The target is a KTSC domain-containing protein from Fusobacterium.

Target sequence: MILRKDNLDSSQIKDIEYNTENQTMIVRFQDRVLKSGIVRKGKRYLYKNVPQEIYEIIISAKTNPEFEFSHGKCFHKLVKIHEELFPCTKLD

Starting nanobody (VHH), numbered sequentially along the chain: QVQLVESGGGLVQPGGSLRLSCAASGRTDEFRTAIVQAWFRQAPGQGLEAVATIQRDDGSTYYADSVKGRFTISRDNSKNTLYLQMNSLRAEDTAVYYCAALGIYRSGKFYWGQGTLVTVSS

Structure prediction before any mutation:
Amino acid sequence: MILRKDNLDSSQIKDIEYNTENQTMIVRFQDRVLKSGIVRKGKRYLYKNVPQEIYEIIISAKTNPEFEFSHGKCFHKLVKIHEELFPCTKLD
Amino acid sequence: QVQLVESGGGLVQPGGSLRLSCAASGRTDEFRTAIVQAWFRQAPGQGLEAVATIQRDDGSTYYADSVKGRFTISRDNSKNTLYLQMNSLRAEDTAVYYCAALGIYRSGKFYWGQGTLVTVSS
């Protein structure tokens, strides 16, 4: 089953998708607007071996003071800095 | 605060077996409720490698390709203890082995043990 949360209220993360059958999580980052006015489209990364509980904590981070009510800080602290546990592949 | 202490390391010949234990003390509820409990290793002059993990929610396990079929992670939450059974040991398994746990509380903090040395040599 694919779980999905789009257009997160986050400066960093736009979308998150989670596959409960293979425990993979795809994160799409927000677009960036350069000083030149050029828009760099946000890239997508696939994280393997991610417990569904971590996905659920990230999408509910706006109600959790432990992560300063931030999806981006939650994702960074639970997943991004633990690359040995949750191997990452760039999709874009 | 939780303290993690590894034991069971030592010198073993190639093809031998060892069982590592990691005992949690202090705030053992933080160990029992950790999202992931894991074994890592660091060989001399090498970086840190995740060897095996076990997840809280469904007990799913992960193994590095280098140890699949030879190593087994398990836990006993009633004793606040994590185990690593290591069979068919090879010289390249020589490393300091660390117990670790990823907690939800305190912003996803990793708790680490002090390590136990495993030497596989003739």
């Amino acid at each position: 089953m694919i779980l999905r949360k789009d257009n997160l209220d986050s400066s960093q993360i736009k979308d998150i998708e989670y596959n409960t059958e293979n425990q993979t999580m795809i994160v799409r980052f927000q677009d960036r607007v350069l000083k030149s006015g050029i828009v760099r489209k946000g890239k997508r990364y696939l994280y393997k071996n991610v417990p569904q509980e971590i996905y659920e904590i990230i999408i509910s981070a706006k109600t959790n003071p432990e992560f300063e009510f931030s999806h981006g800080k939650c994702f960074h602290k639970l997943v991004k800095i633990h690359e040995e546990l949750f191997p990452c592949t760039k999709l874009d | 605060q939780v303290q993690l202490v590894e034991s069971g390391g030592g010198l073993v010949q190639p093809g031998g077996s060892l069982r590592l234990s990691c005992a949690a003390s202090g705030r053992t509820d933080e160990f029992r409720t950790a999202i992931v409990q894991a074994w890592f290793r660091q060989a001399p002059g090498q970086g840190l490698e995740a060897v095996a993990t076990i997840q809280r929610d469904d007990g799913s396990t992960y193994y590095a390709d280098s140890v699949k079929g030879r190593f087994t992670i398990s836990r006993d939450n009633s004793k606040n203890t994590l185990y690593l059974q290591m069979n068919s040991l090879r010289a390249e398994d020589t490393a300091v082995y660390y117990c670790a746990a990823l907690g939800i509380y305190r912003s996803g903090k990793f708790y680490w043990g002090q390590g136990t040395l495993v030497t596989v040599s003739s």

All structures and binding outcomes here are computed predictions, and none is measured in an assay.

## Step 1: F110L

F110L, in the binder's CDR3, is predicted to be very helpful. The starting design has no reliable placement on the target, whereas the variant docks with L110 against target L85. Leucine may fit this hydrophobic spot better than a bulky ring does. The variant becomes the running best.

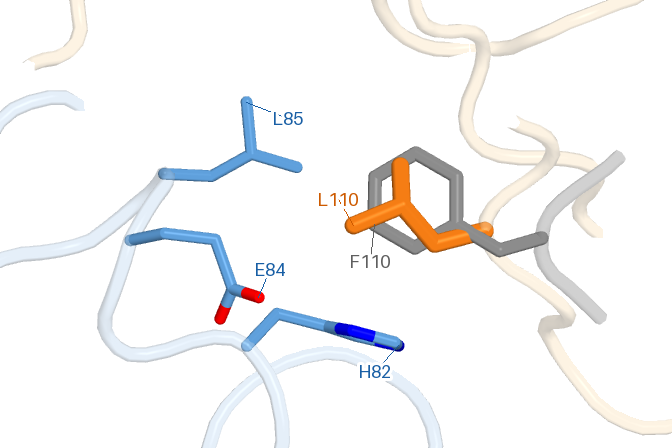
F110L beside target H82, E84 and L85, with the old side chain gray, the new one orange and target residues blue. In every panel, a dashed line is a polar contact in that particular model; the description keeps to bonds found in a majority of the models.

## Step 2: R56W

In CDR2, R56W is predicted to be very harmful. Binder R56 forms a salt bridge with target E53, which tryptophan only grazes, and contacts with target E66 and E84 also disappear. Binder I35 gains packing on target P51, but this apparently cannot replace the charge pair. R56 stays.

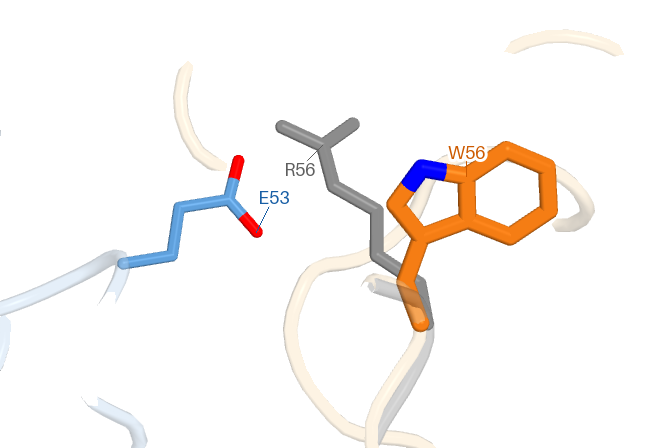
R56W near target E53.

## Step 3: R106K

The CDR3 substitution R106K is predicted to be harmless, leaving the design about level with the running best. Binder R106 makes a backbone hydrogen bond to target E66, while lysine keeps only a marginal contact. That bond seems dispensable, but with no gain the substitution is not kept.

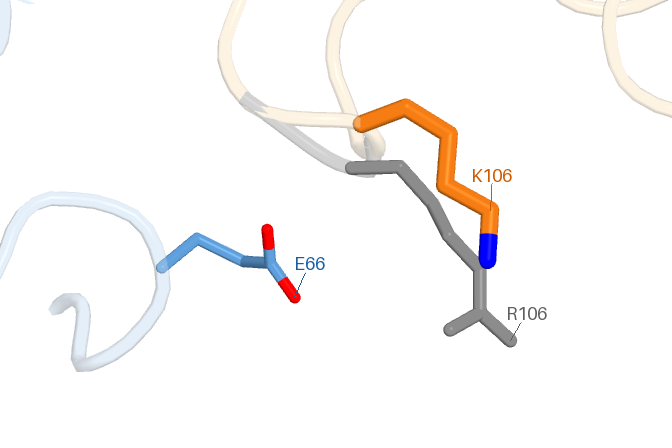
R106K near target E66.

## Step 4: I35L/I104S

Together, I35L in CDR1 and I104S in CDR3 are predicted to be harmful. Leucine preserves the packing of binder I35 on target E53 and I54. Serine gives up the contact of binder I104 with target I57 and L78, both helical residues. Losing that hydrophobic contact is a plausible cause, though the pair does not separate the two effects. Neither is kept.

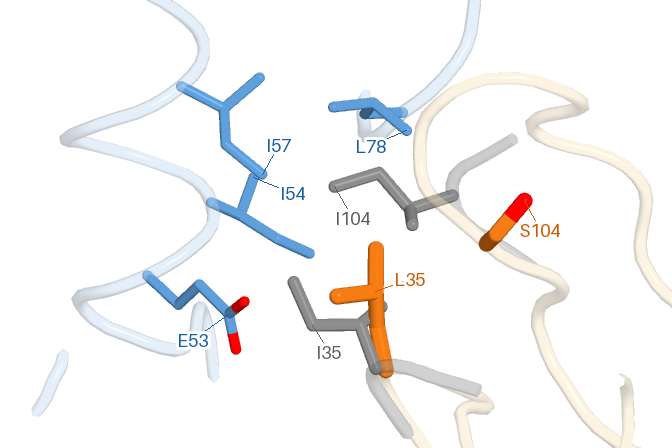
I35L/I104S with target E53, I54, I57 and L78.

## Step 5: D57Y

D57Y, in CDR2, is predicted to be neutral. Binder D57 sits close to the like charge of target E53, and tyrosine replaces this with packing on the same residue. The contacts do not explain why removing an apparent repulsion brings no benefit. The running best retains D57.

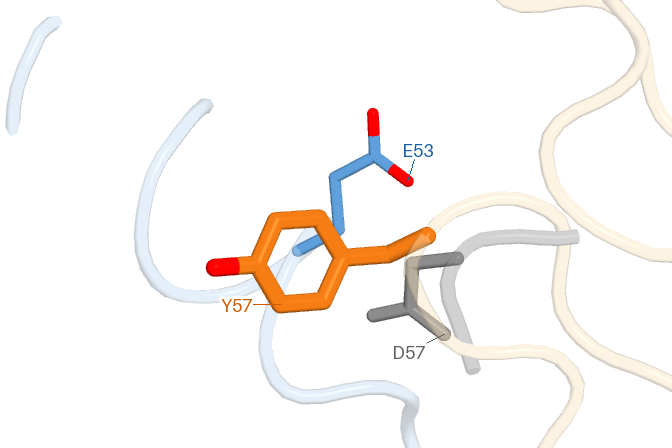
D57Y beside target E53.

## Step 6: Q55R

The prediction for Q55R, also in CDR2, is harmful. Binder Q55 hydrogen-bonds to Q23 on a target strand and rests against target P51. Arginine keeps the packing without the bond, and binder W112 loses contact with target E84. The site may prefer a neutral amide to a long, charged side chain. Q55 stays.

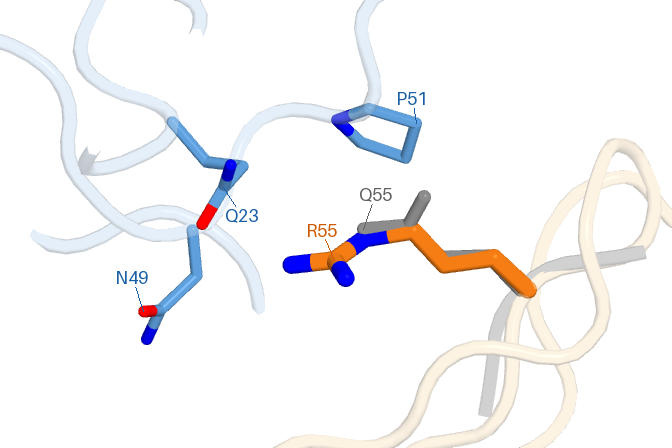
Q55R with target Q23, N49 and P51.

## Step 7: Q55L/S60R

The CDR2 pair Q55L/S60R is predicted to be harmful and is set aside. Leucine still lies against target P51 but cannot hydrogen-bond to target Q23, which bonds to binder Y62 instead. Binder S60 only brushes Q23, and arginine here makes similarly faint contact with target T20 and Q23. The lost bond at position 55 echoes step 6, making leucine the likelier cause.

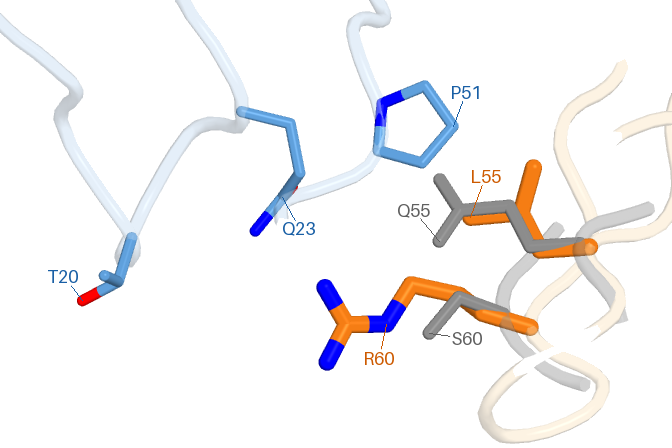
Q55L/S60R with target T20, Q23 and P51.

## Step 8: L102F/R106K

Combining L102F and R106K in CDR3 is predicted to be very harmful. In the running best, L102 nestles among target H82, L85 and F86, and the R106 backbone bonds to target E66. The variant cannot be placed with confidence and is dropped. Since R106K alone is harmless, the damage points to L102F, whose ring may be too large for the space.

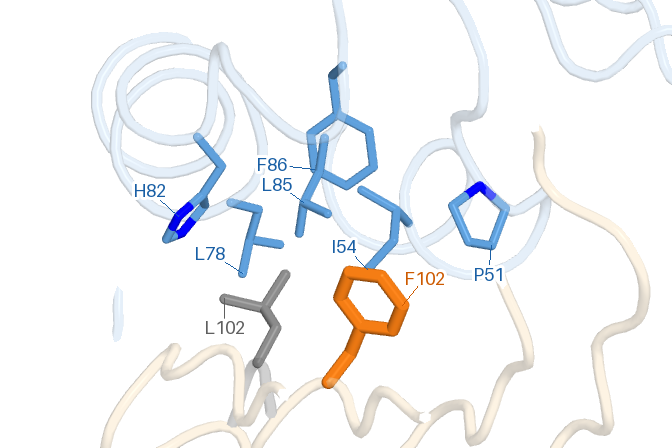
L102F among target P51, I54, L78, H82, L85 and F86.

## Step 9: I104E

On its own, I104E is predicted to be harmful. Glutamate finds no stable partner where the CDR3 isoleucine covers target I57 and L78. Binder Y105 picks up contact with I57, but contacts elsewhere with target E53, E66 and E84 are lost. As with serine in step 4, a polar side chain seems poorly suited to this hydrophobic patch. I104 stays.

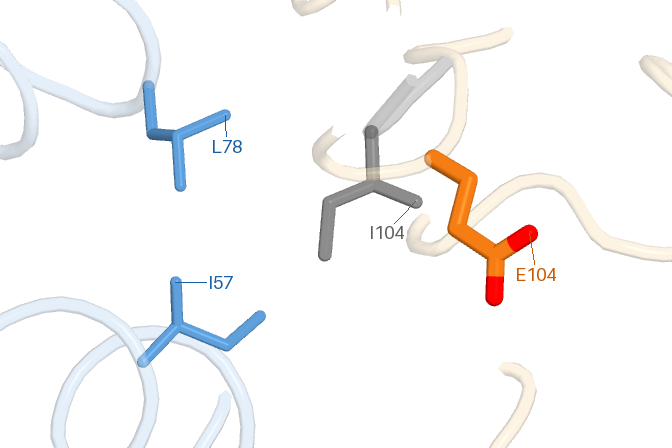
I104E near target I57 and L78.

## Step 10: Y62L/L110S

Y62L/L110S, spanning CDR2 and CDR3, is predicted to be severely harmful. Beforehand, binder Y62 leans on target N49 and binder L110 on target L85; afterwards, no dependable binding arrangement emerges. Both side chains shrink, and serine also gives up hydrophobic character, so either substitution could be responsible. Neither is kept.

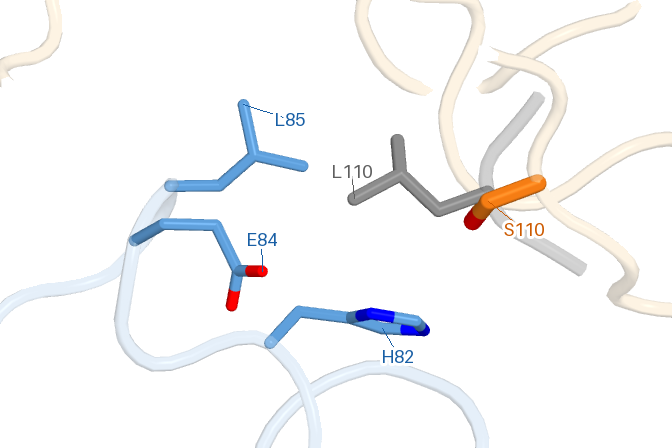
L110S laid onto the earlier design's pose, with target H82, E84 and L85.

## Step 11: Y62R

Y62R alone is also predicted to be very harmful. With the tyrosine that lies against target N49 replaced, the binder again lacks a reliable position. The flat ring probably offers a packing surface that flexible, charged arginine cannot. The running best keeps Y62.

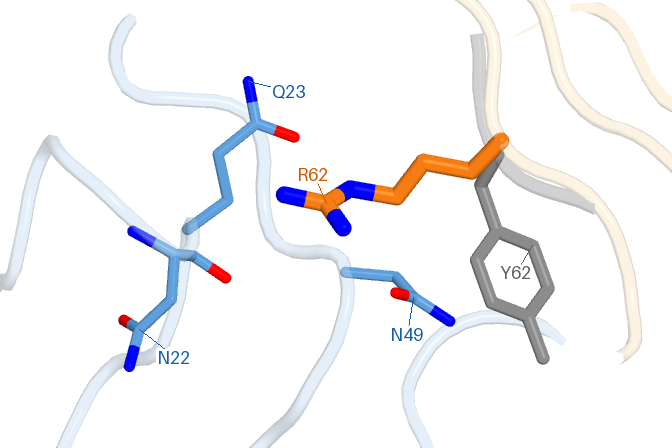
Y62R laid onto the earlier design's pose, with target N22, Q23 and N49.

## Step 12: R56W/R106D

Replacing two binder arginines through R56W/R106D is predicted to be very harmful. Position 56 loses its salt bridge to target E53, and position 106 its backbone bond to target E66. New contacts from binder I104 to target F67 and binder S107 to E66 do not compensate. Aspartate near E66 could be unfavorable, but R56W alone is already very harmful, so the share of R106D is unclear. Both are dropped.

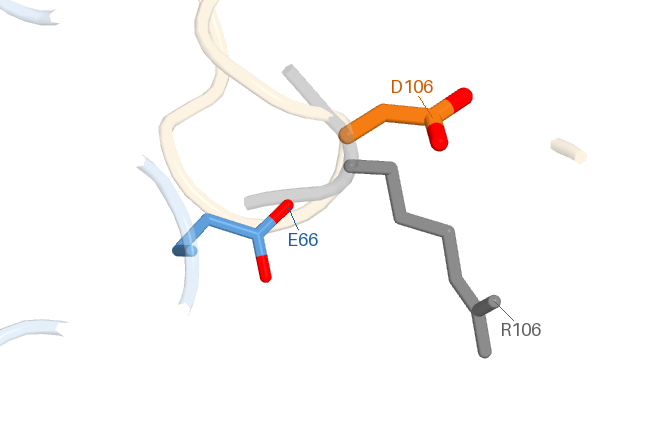
R106D near target E66.

## Step 13: S60R

By itself, S60R is predicted to be helpful. Where serine hardly reaches target Q23, arginine packs against it and hydrogen-bonds to the backbone of target E21. Elsewhere, binder I35 gains target P51 and binder W112 loses target E84. The longer side chain likely helps by reaching the target loop, and its benefit here further implicates Q55L in step 7. S60R joins F110L in the running best.

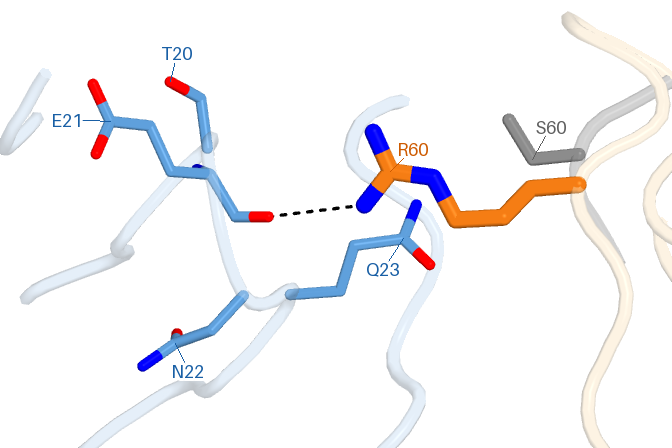
S60R with target T20, E21, N22 and Q23.

## Step 14: Q55N/S107G

Q55N in CDR2 with S107G in CDR3 is predicted to be helpful. Asparagine retains both the hydrogen bond to target Q23 and the packing on target P51. Glycine keeps the backbone bond to target E66 while shedding serine's side-chain contacts with E66 and target K77.

Nearby, binder T53 gains a hydrogen bond to target N49, binder D57 packs on target E53, and binder R60 bonds to the backbone of target T20. The shorter amide may let CDR2 settle closer, or glycine may relax CDR3, but neither can be credited alone. Both enter the running best.

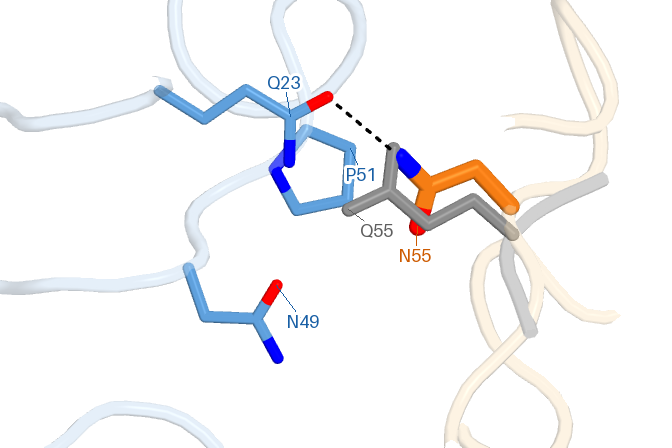
Q55N with target Q23, N49 and P51.

## Step 15: R56W/D57N

The neighboring substitutions R56W/D57N are predicted to be harmful. Binder R56 and D57 both engage target E53, the first by a salt bridge and the second by packing and a hydrogen bond to its backbone. Their replacements scarcely touch it. Asparagine removes the like-charge pairing, but as in steps 2 and 12, the missing salt bridge is a likely cost. Neither is kept.

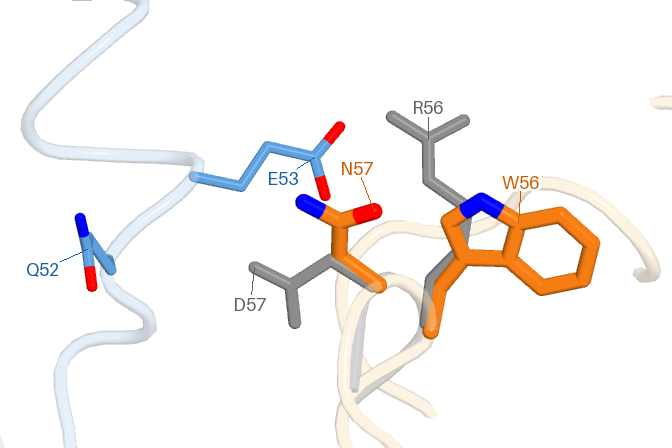
R56W/D57N beside target Q52 and E53.

## Step 16: N55L/G107D

For N55L/G107D, the prediction is very harmful. Leucine again holds target P51 without bonding to target Q23, and the CDR2 contacts gained in step 14 vanish. Aspartate packs on target K77 but loses the backbone bond to target E66, whose charge may repel it. Either substitution could contribute, and the running best is unchanged.

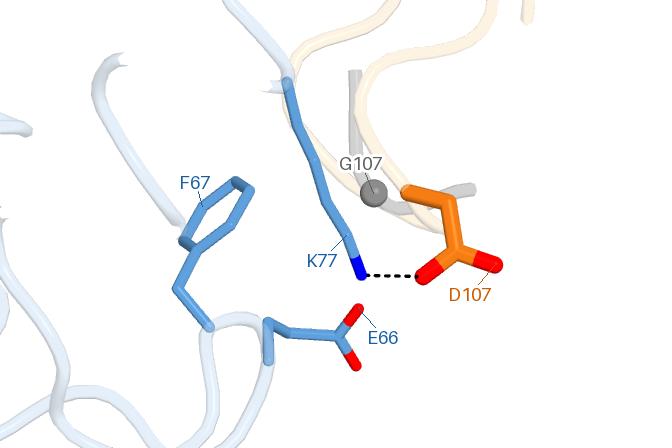
G107D with target E66, F67 and K77.

## Step 17: A38P/Y62W

Pairing A38P in CDR1 with Y62W in CDR2 is predicted to be harmful. Binder A38 lightly touches target L85 and binder Y62 packs on target N49, while neither replacement holds a lasting contact. Binder L102 also loses L85. Proline may distort the backbone and tryptophan may be too bulky, but their effects are not separated. Both are dropped.

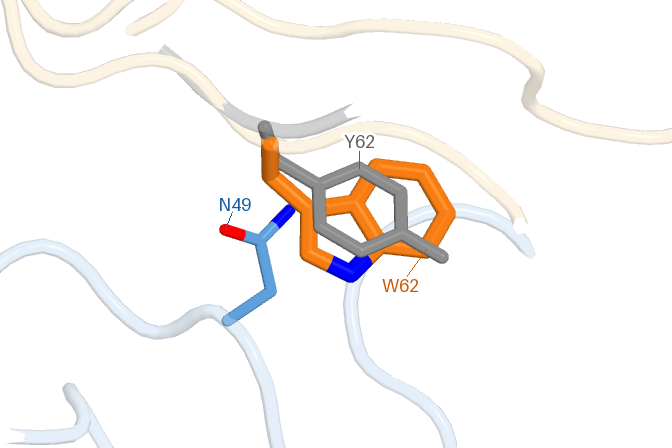
Y62W near target N49.

## The best design and what the target favors

The best design carries Q55N/S60R/S107G/F110L. It is predicted to bind far better than the start, with moderate confidence in its modelled interface.

Final sequence: QVQLVESGGGLVQPGGSLRLSCAASGRTDEFRTAIVQAWFRQAPGQGLEAVATINRDDGRTYYADSVKGRFTISRDNSKNTLYLQMNSLRAEDTAVYYCAALGIYRGGKLYWGQGTLVTVSS

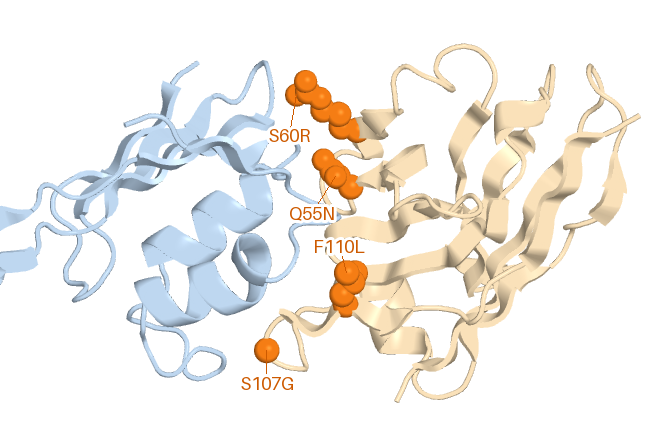
The whole final complex, with the target pale blue, the binder pale orange and side chains that differ from the start as orange spheres.

The predictions favor medium-sized aliphatic side chains around target H82, L85 and F86. Binder L102 and L110 fill this role, with framework F40 alongside on target E84 and L85. Isoleucine also fares better than polar replacements at binder position 104, although it is not among the final design's main contacts.

In CDR2, the predictions favor specific polar partners: arginine at 56 for target E53, an amide at 55 for target Q23, and arginine at 60 for the backbone of target T20 and E21. Binder Y62 and T53 meet target N49, while binder I35 and V36 in CDR1 cover target P51. In CDR3, G107 and G108 use their backbones to bond to target E66 and H82.

The binder changes they disfavor are phenylalanine at 110 and probably 102, tryptophan at 56, arginine or leucine at 55, glutamate at 104 and arginine at 62. Other replacements of Y62, along with L110S, G107D and A38P, fare poorly in pairs and are less certain liabilities. Positions 57 and 106 appear more tolerant, accepting tyrosine and lysine respectively with little predicted change.